# Side-chain replacements in a nanobody against an Amycolatopsis NlpC/P60 protein

This site asks a binder to handle two kinds of chemistry: helices that mix nonpolar side chains with polar and charged ones, and a glycine- and alanine-rich loop that offers mostly backbone. The target is an NlpC/P60 domain-containing protein from Amycolatopsis, possibly a single domain of it, and the binder is a nanobody (VHH). All structures and outcomes are computed predictions, unsupported by any affinity measurement.

Target sequence: MLSAVMVALFSGVAVQASAAPVDYEQVGDLAHTQYELGKPFVYGAAGPNSFDDSGLVKWCYAQFGVPLPRTATAQYTASRAIPDEQRRKGDLVFSGRSAVGIYYDNGDMVIPLPETGKVSLVTVKDTMTTRTLRR

Starting nanobody: QVQLQESGGGLVQPGGSLRLSCAASGRTISGYSSSWFRQAPGKEREFVATAIAGTDATFYADSVQGRFTVSRDNAKNTVYLQMNSLKPEDTAVYYCAIPVSVSPSDYRTYWGQGTQVTVSS

Folding the sequences together gives this model.
């Protein structure tokens, strides 16, 4: 700790070794805004006017500089599993490997659904798994 | 397709202000979100601010909240970043980025070439 601080001070660069390139909670807030705006579900859509499930994920993360692949399956592979107890706003919630939402708060996630025709806020089920793009 | 050119960078003392501009050409950008990122030497590029298309919503990195303001002038097809109360840790190359739809199923993020901001006493 002290030597790491000393190195950062003496180098004249405030080396932020743990600098966070992504504010994941703001990703979740952005997703929730798409729900509040009533954006429609459209299969194959990736924003800004309409979304499918993995399209919403890709679009929201791109606003914060994180490129993601287009499909839910590829997003599953690009993320890592975490225990549900460590779930935070912005983390991904998967049903199997083929459906994905963005965790918001209070056990709810944001996900565009064909059943409702729009970006929806729904309860995360026990059968779903949490994955993260955080380091 | 879309070309982005940042300007307004320079050398400024701590506590000073700068306004960055990002002029877009090739397409009207008012329908798309507009974002600012920065990259300091030896660091990963980090998010600074975004203005969301179709709403008044704006988002800021914690490190700049309350000091920086993102805005747009749709008539000039230009995005701005007003930077106040500048600190040495704000020293970086600043980039604008605009994710533009290229198909119903995808989009491409266009990046400017960057403008240098140096905050030094």
């Amino acid at each position: 700790m002290l030597s790491a601080v000393m190195v950062a001070l003496f180098s004249g660069v405030a080396v932020q070794a743990s600098a966070a390139p992504v504010d994941y909670e703001q990703v979740g807030d952005l997703a929730h805004t798409q729900y509040e705006l009533g954006k429609p579900f459209v299969y194959g859509a990736a924003g800004p006017n309409s979304f499918d499930d993995s399209g919403l994920v890709k679009w929201c993360y791109a606003q914060f500089g994180v490129p993601l692949p287009r499909t839910a399956t590829a997003q599953y592979t690009a993320s890592r599993a975490i225990p549900d107890e460590q779930r935070r706003k912005g983390d991904l919630v998967f049903s199997g490997r083929s459906a994905v939402g963005i965790y918001y708060d209070n056990g709810d996630m944001v996900i565009p659904l064909p059943e409702t025709g729009k970006v929806s806020l729904v309860t995360v089920k026990d059968t779903m798994t949490t994955r993260t793009l955080r380091r | 397709q879309v070309q982005l050119q940042e300007s307004g960078g320079g050398l400024v003392q701590p506590g000073g202000s700068l306004r960055l501009s990002c002029a877009a050409s090739g397409r009207t950008i008012s329908g798309y979100s507009s974002s600012w990122f920065r990259q300091a030497p030896g660091k990963e590029r980090e998010f600074v601010a975004t203005a969301i298309a179709g709403t008044d919503a704006t988002f800021y990195a914690d490190s700049v909240q309350g000091r920086f303001t993102v805005s747009r002038d749709n008539a000039k097809n230009t995005v701005y970043l007003q930077m106040n109360s500048l600190k040495p840790e704000d020293t970086a190359v600043y980039y604008c980025a605009i994710p533009v739809s290229v198909s119903p199923s995808d989009y491409r993020t266009y990046w400017g070439q960057g403008t240098q901001v140096t905050v030094s006493s």

Numbering is sequential along each chain and follows no antibody scheme. Replacements are always in the binder. Each mutant is made from the best design so far, called the reference, and compared with it. The reference changes only when a mutant ranks higher.

## F59H and S101I

The mutant carrying F59H and S101I ranks lower than the starting design. In the reference, CDR2 Phe59 lies against target Gln26, Asp29, Leu30 and Phe64, while CDR3 Ser101 hydrogen-bonds to the backbone of target Gly47. Histidine is more polar than phenylalanine, and isoleucine has no hydroxyl. Either could matter, but the mutant has no reliable pose to inspect.

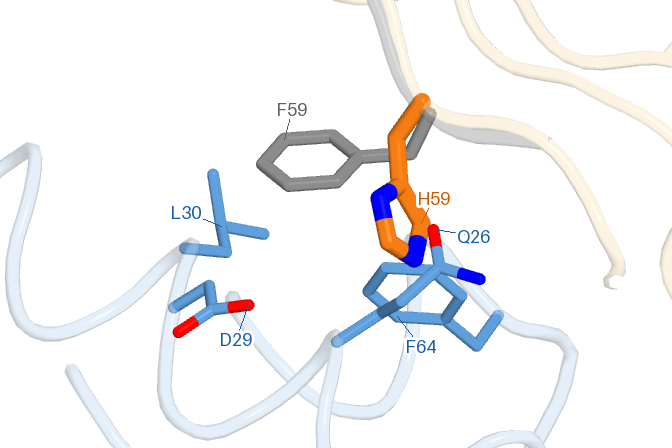
F59H laid onto the reference pose, with the old side chain gray, the new one orange, and target Gln26, Asp29, Leu30 and Phe64 blue. Each close-up shows one of several predicted models, with close polar atoms joined by dashes; the text follows the consensus of the predictions, so the two can differ.

## I52V and D106P

Combining I52V with D106P gives a mutant that scores below the reference. Valine shortens CDR2 Ile52, which rests on target Leu30. CDR3 Asp106 only grazes target Ala46 and Lys58, but proline would restrict the loop's backbone. The mutant's placement is uncertain, leaving both explanations open.

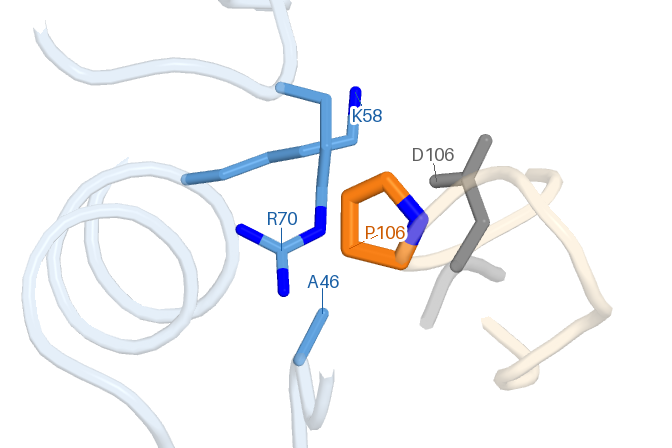
D106P laid onto the reference pose beside target Ala46, Lys58 and Arg70.

## P104F and S105H

With P104F and S105H, the nanobody underperforms in silico. In the reference, CDR3 Pro104 and Ser105 form backbone-to-backbone hydrogen bonds with target Ala46 and Gly44, respectively, and the Ser105 backbone also bonds to target Arg70. Adjacent bulky rings may disturb this close approach, although no dependable pose confirms it.

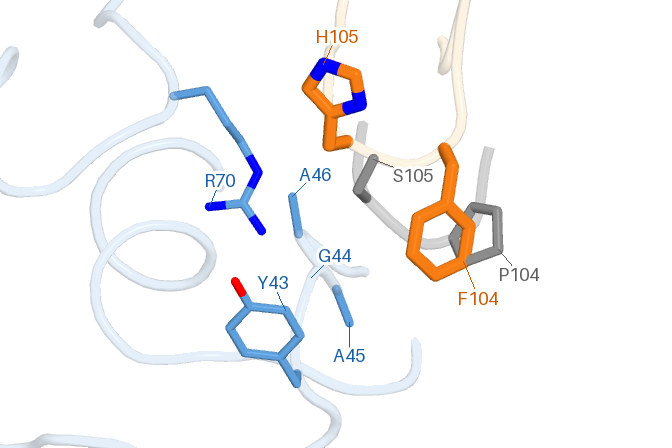
S105H and P104F with target Tyr43, Gly44, Ala45, Ala46 and Arg70.

## S33E and I52V

S33E together with I52V also ranks lower. CDR1 Ser33 sits at the fringe of target Trp59 and Gln63, where glutamate adds length and charge, and valine again trims the side chain facing target Leu30. The model cannot place this mutant with confidence, and the two effects remain inseparable.

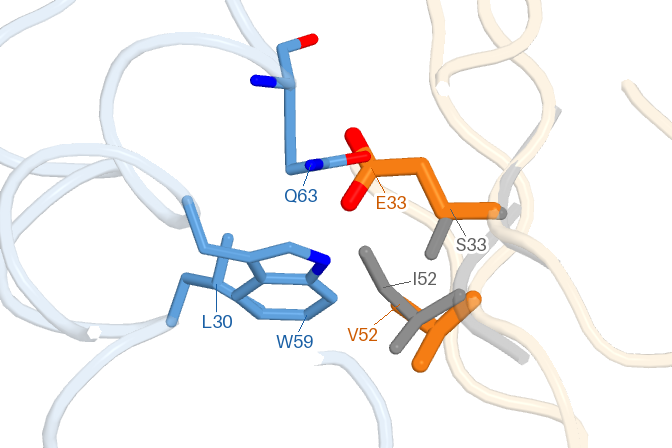
S33E and I52V laid onto the reference pose near target Leu30, Trp59 and Gln63.

## S33A

S33A alone scores below the reference. Binder Ser33 makes only marginal contact with target Trp59 and Gln63, yet removing its hydroxyl leaves no trustworthy pose. The contacts do not explain this sensitivity.

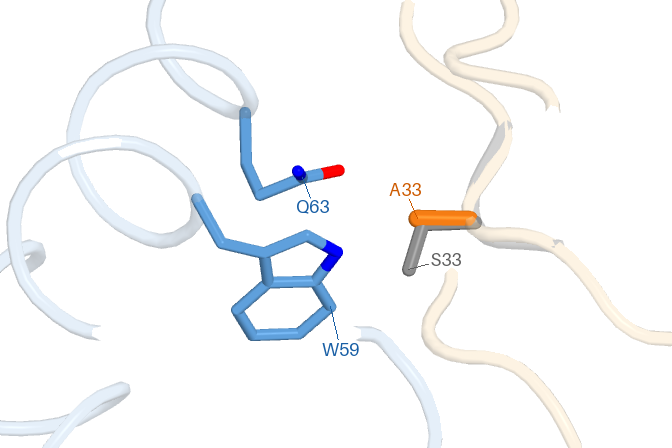
S33A laid onto the reference pose beside target Trp59 and Gln63.

## S33L and Y107R

The pair S33L and Y107R underperforms in silico. CDR3 Tyr107 nestles among target Ala46, Lys58, Trp59 and Ala62 and hydrogen-bonds to the Lys58 backbone. Arginine gives up the ring and would bring positive charge near that lysine. The pose is unresolved, however, and leucine at the sensitive binder position 33 could account for the result by itself.

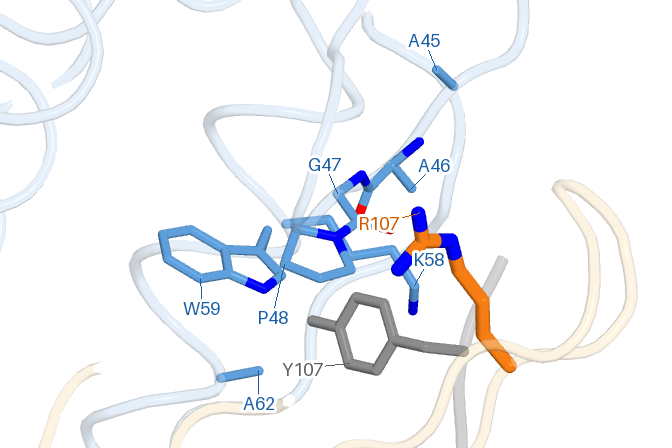
Y107R laid onto the reference pose among target Ala45, Ala46, Gly47, Pro48, Lys58, Trp59 and Ala62.

## P99L and R108I

P99L with R108I outperforms the starting design in silico and becomes the reference. In CDR3, Pro99 only brushes target Gln63, whereas Leu99 reaches the methyl group of target Ala62. Position 108 has no persistent target contact before or after.

Binder Ser33 gains a hydrogen bond to target Gln63, and binder Ile52 now meets target Trp59 and Gln63. Binder Tyr32 leaves target Pro48, and binder Ser35 loses its bond to the Gln63 backbone. A better fit against this helix is a plausible cause, though neither replacement is isolated.

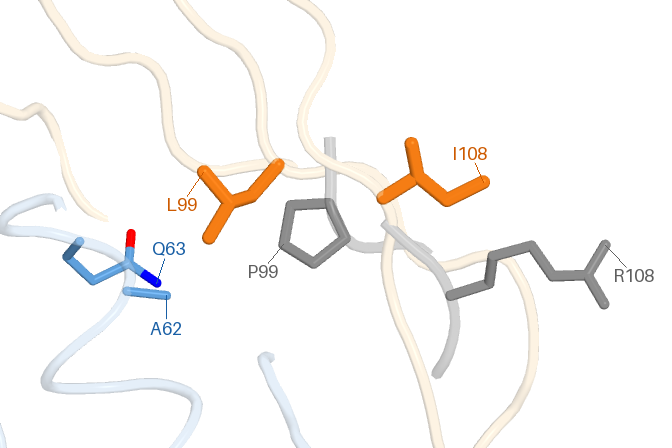
P99L and R108I with target Ala62 and Gln63.

## S101L

On the new reference, S101L ranks lower. The hydrogen bond from binder Ser101 to the backbone of target Gly47 gives way to a glancing leucine contact. A hydroxyl probably suits this exposed backbone better than a branched hydrocarbon does.

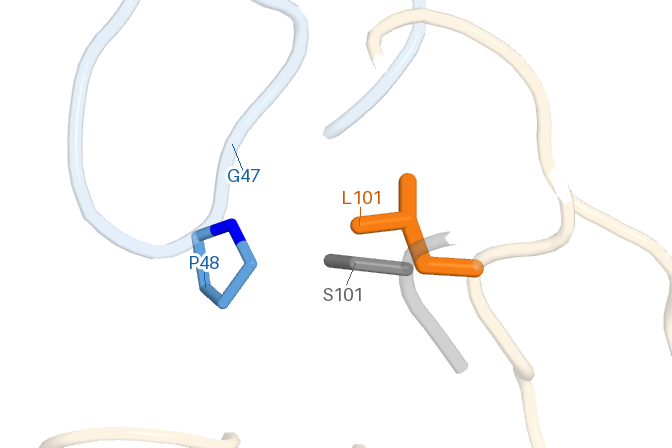
S101L beside target Gly47 and Pro48.

## T50I and P104I

The T50I and P104I mutant scores above the reference and replaces it. CDR2 Thr50 hardly reaches target Gln63, but Ile50 packs against it. Binder Ile104 keeps the backbone hydrogen bond to target Ala46 and adds side-chain contact with Ala45. Both isoleucines bury more surface, which may explain the gain.

The pose also moves. Binder Tyr107 gains a hydrogen bond to the backbone of target Trp59, while binder Glu44 leaves target Ser18 and binder Ser105 loses its bond to target Arg70.

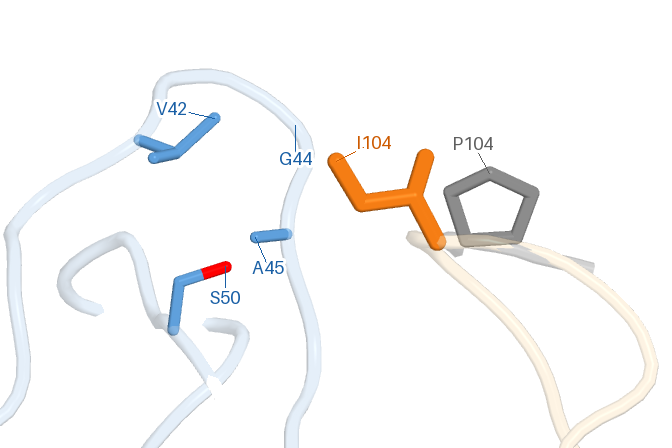
P104I with target Val42, Gly44, Ala45 and Ser50.

## L99R and I104R

Introducing L99R and I104R yields a mutant that ranks far lower. Binder Leu99 and Ile104 rest on target Ala62 and Ala45, small nonpolar groups that cannot compensate a buried charge. Arginine is likely a poor match at one or both positions, but no credible pose emerges.

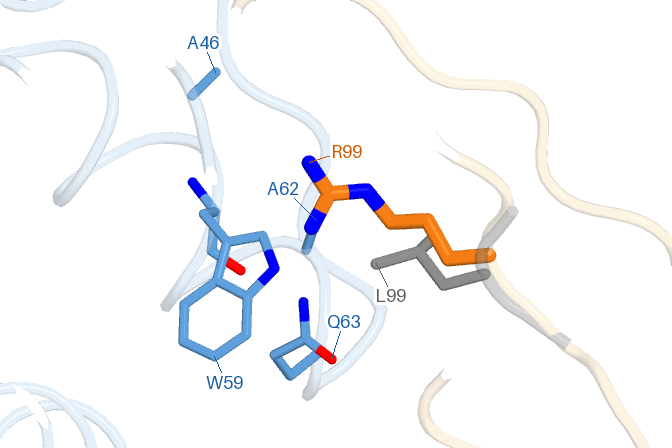
L99R laid onto the reference pose near target Ala46, Trp59, Ala62 and Gln63.

## I50L and L99P

I50L with the reversion L99P scores below the reference. Binder Leu50 touches target Phe64 as well as Gln63, but Pro99 no longer reaches target Ala62. In the shifted pose, binder Ser105 recovers its bond to target Arg70, while the Ser33 hydrogen bond and the Ile52 contacts with target Trp59 and Gln63 vanish. Those interactions first appeared alongside Leu99, suggesting that it helps support them.

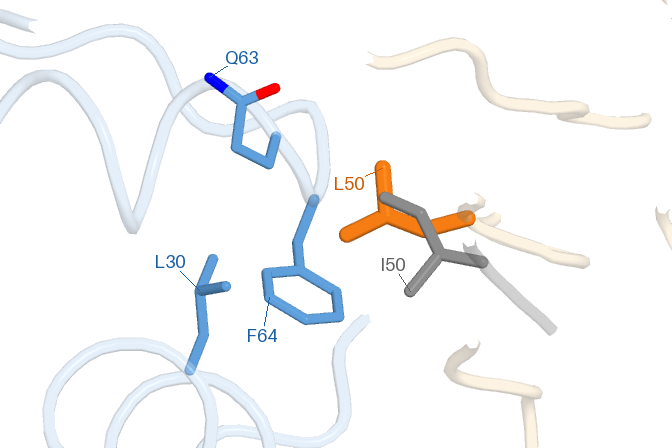
I50L with target Leu30, Gln63 and Phe64.

## F59L and L99F

F59L plus L99F underperforms in silico by a wide margin. The first removes the binder's ring from the patch around target Leu30 and Phe64, and the second puts a ring where leucine meets target Ala62. One site may be underfilled and the other crowded, but the pose is too uncertain to tell.

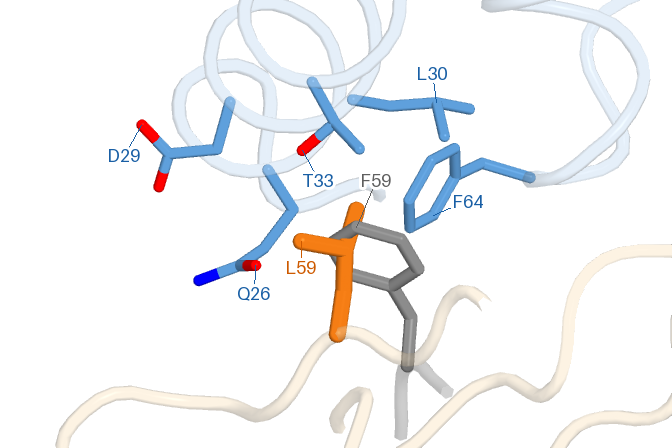
F59L with target Gln26, Asp29, Leu30, Thr33 and Phe64.

## Y32D and A57K

Y32D and A57K together rank higher, and both are carried forward. CDR1 position 32 has no lasting target contact as either tyrosine or aspartate. In CDR2, the longer Lys57 reaches target Thr33, which Ala57 does not. This added packing may help, although an indirect effect of Asp32 cannot be excluded.

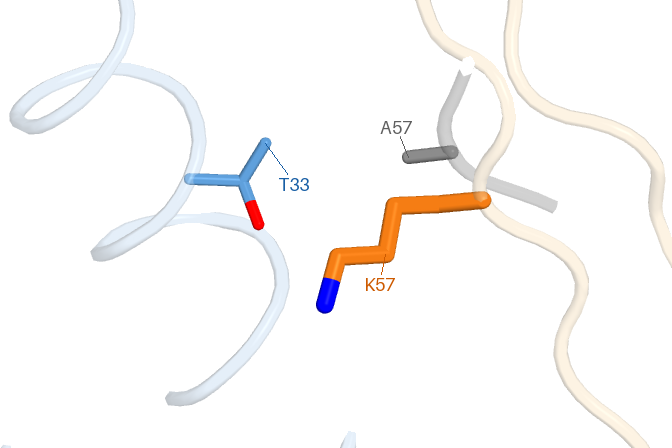
A57K beside target Thr33.

## K57S and I104F

The mutant with K57S and I104F scores below the reference. Binder Ser57 keeps only a faint contact with target Thr33. Binder Ile104, which by now touches target Val42 and Ala45, becomes a phenylalanine that also covers Gly44 but loses the backbone hydrogen bond to Ala46. The pose shifts, bringing binder Ser105 against target Arg70. The extra packing apparently does not offset the losses.

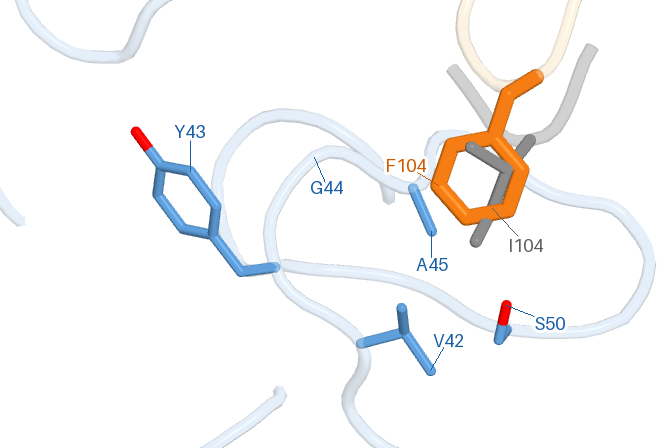
I104F with target Val42, Tyr43, Gly44, Ala45 and Ser50.

## T55I

T55I alone outperforms the reference in silico and is retained. CDR2 Thr55 skims target Thr33 and Leu37, whereas Ile55 packs against Leu37. Exchanging a hydroxyl for more hydrocarbon next to a leucine is the likely benefit, and it comes even though binder Leu99 loosens from target Ala62.

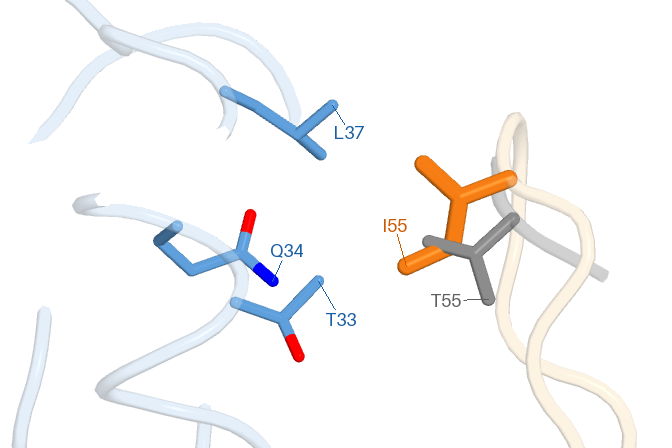
T55I with target Thr33, Gln34 and Leu37.

## S33D and L99H

With S33D and L99H, the design ranks far lower. Binder Asp33 lies against target Trp59 and loses serine's hydrogen bond to Gln63. Binder His99 bonds to that glutamine instead, where Leu99 makes only light contact.

In the altered pose, binder Lys57 settles on target Thr33 and forms a salt bridge with Glu36, and binder Ser101 bonds to the backbone of target Gly47. However, framework Phe37 leaves target Phe64 and Gly65, and binder Ile52 leaves target Trp59. The polar gains seem insufficient to repay this lost packing.

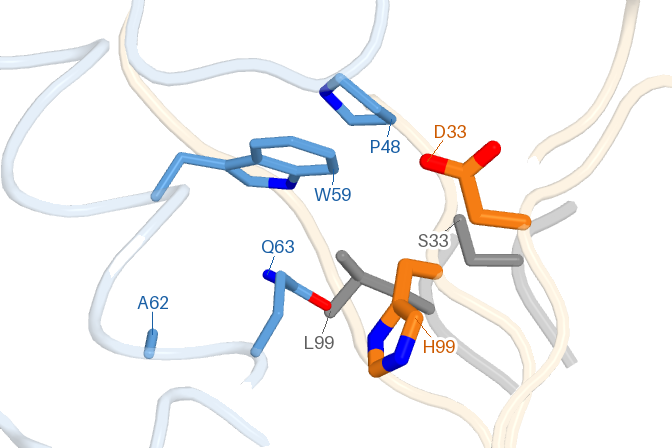
L99H and S33D with target Pro48, Trp59, Ala62 and Gln63.

## S105D and Y107G

S105D combined with Y107G underperforms in silico. Binder position 105 remains on the margin of target Gly44, Ala46 and Arg70, and the aspartate forms no salt bridge. Gly107 loses all of tyrosine's packing and its hydrogen bonds to the backbone of target Lys58 and Trp59. That loss is the likelier cause, despite binder Leu99 closing in on target Ala62 and Gln63.

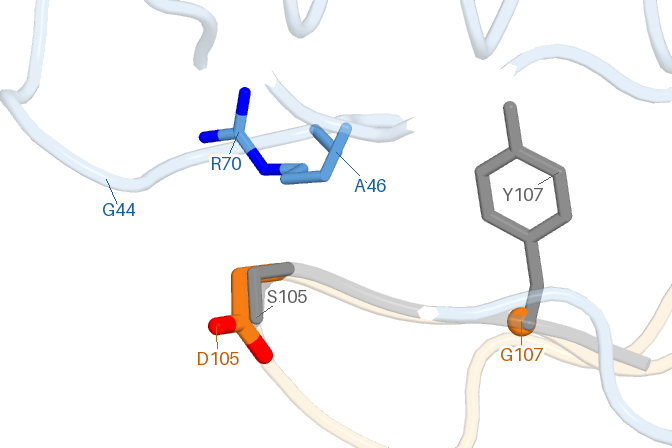
Y107G and S105D, with the reference binder laid onto the new pose, near target Gly44, Ala46 and Arg70.

## The final design

The best design is the T55I mutant, which carries Y32D, T50I, T55I, A57K, P99L, P104I and R108I. It ranks far higher than the starting nanobody, and its interface is predicted with confidence.

Final nanobody: QVQLQESGGGLVQPGGSLRLSCAASGRTISGDSSSWFRQAPGKEREFVAIAIAGIDKTFYADSVQGRFTVSRDNAKNTVYLQMNSLKPEDTAVYYCAILVSVSISDYITYWGQGTQVTVSS

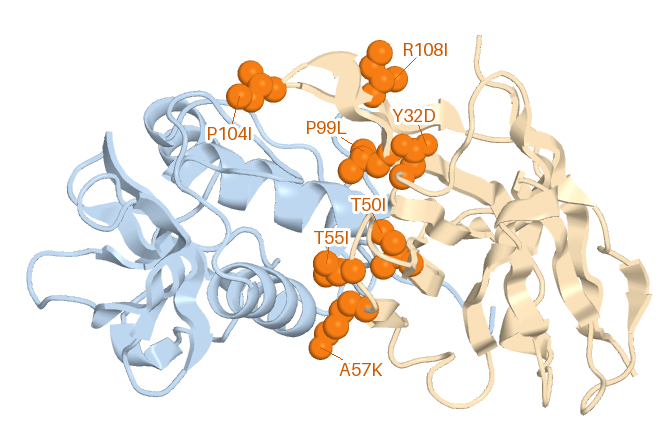
The final complex, with the target pale blue, the binder pale orange, and side chains that differ from the start as orange spheres.

## What the predictions favor

Against the target's helices, the predictions favor aromatic anchors surrounded by aliphatic side chains. Binder Phe59 covers target Gln26, Asp29, Leu30 and Phe64, with framework Phe37 and Phe47 also meeting Phe64. Binder Tyr107 combines packing around target Trp59 with hydrogen bonds to the backbone. Isoleucines at binder positions 50, 52 and 55 contact target Gln63, Leu30, Trp59 and Leu37, and only Ile55 has a gain that is isolated by a single replacement.

Against the target's loop, the favored arrangement is binder Ile104 resting on Ala45 while its backbone bonds to Ala46. Serine is preferred at binder position 33, where it bonds to target Gln63. It also ranks higher than leucine at position 101, although its bond to target Gly47 does not persist in the final design. Leucine at binder position 99 and lysine at 57 accompany gains without keeping firm contacts.

The predictions disfavor removing the rings at binder positions 59 and 107, shortening Ile52, replacing Ser33, and placing arginine or an aromatic ring at 99 or 104. Most of these cautions rest on paired replacements and are therefore tentative. New polar contacts appear to be a poor trade when they cost the packing around target Trp59 and Phe64.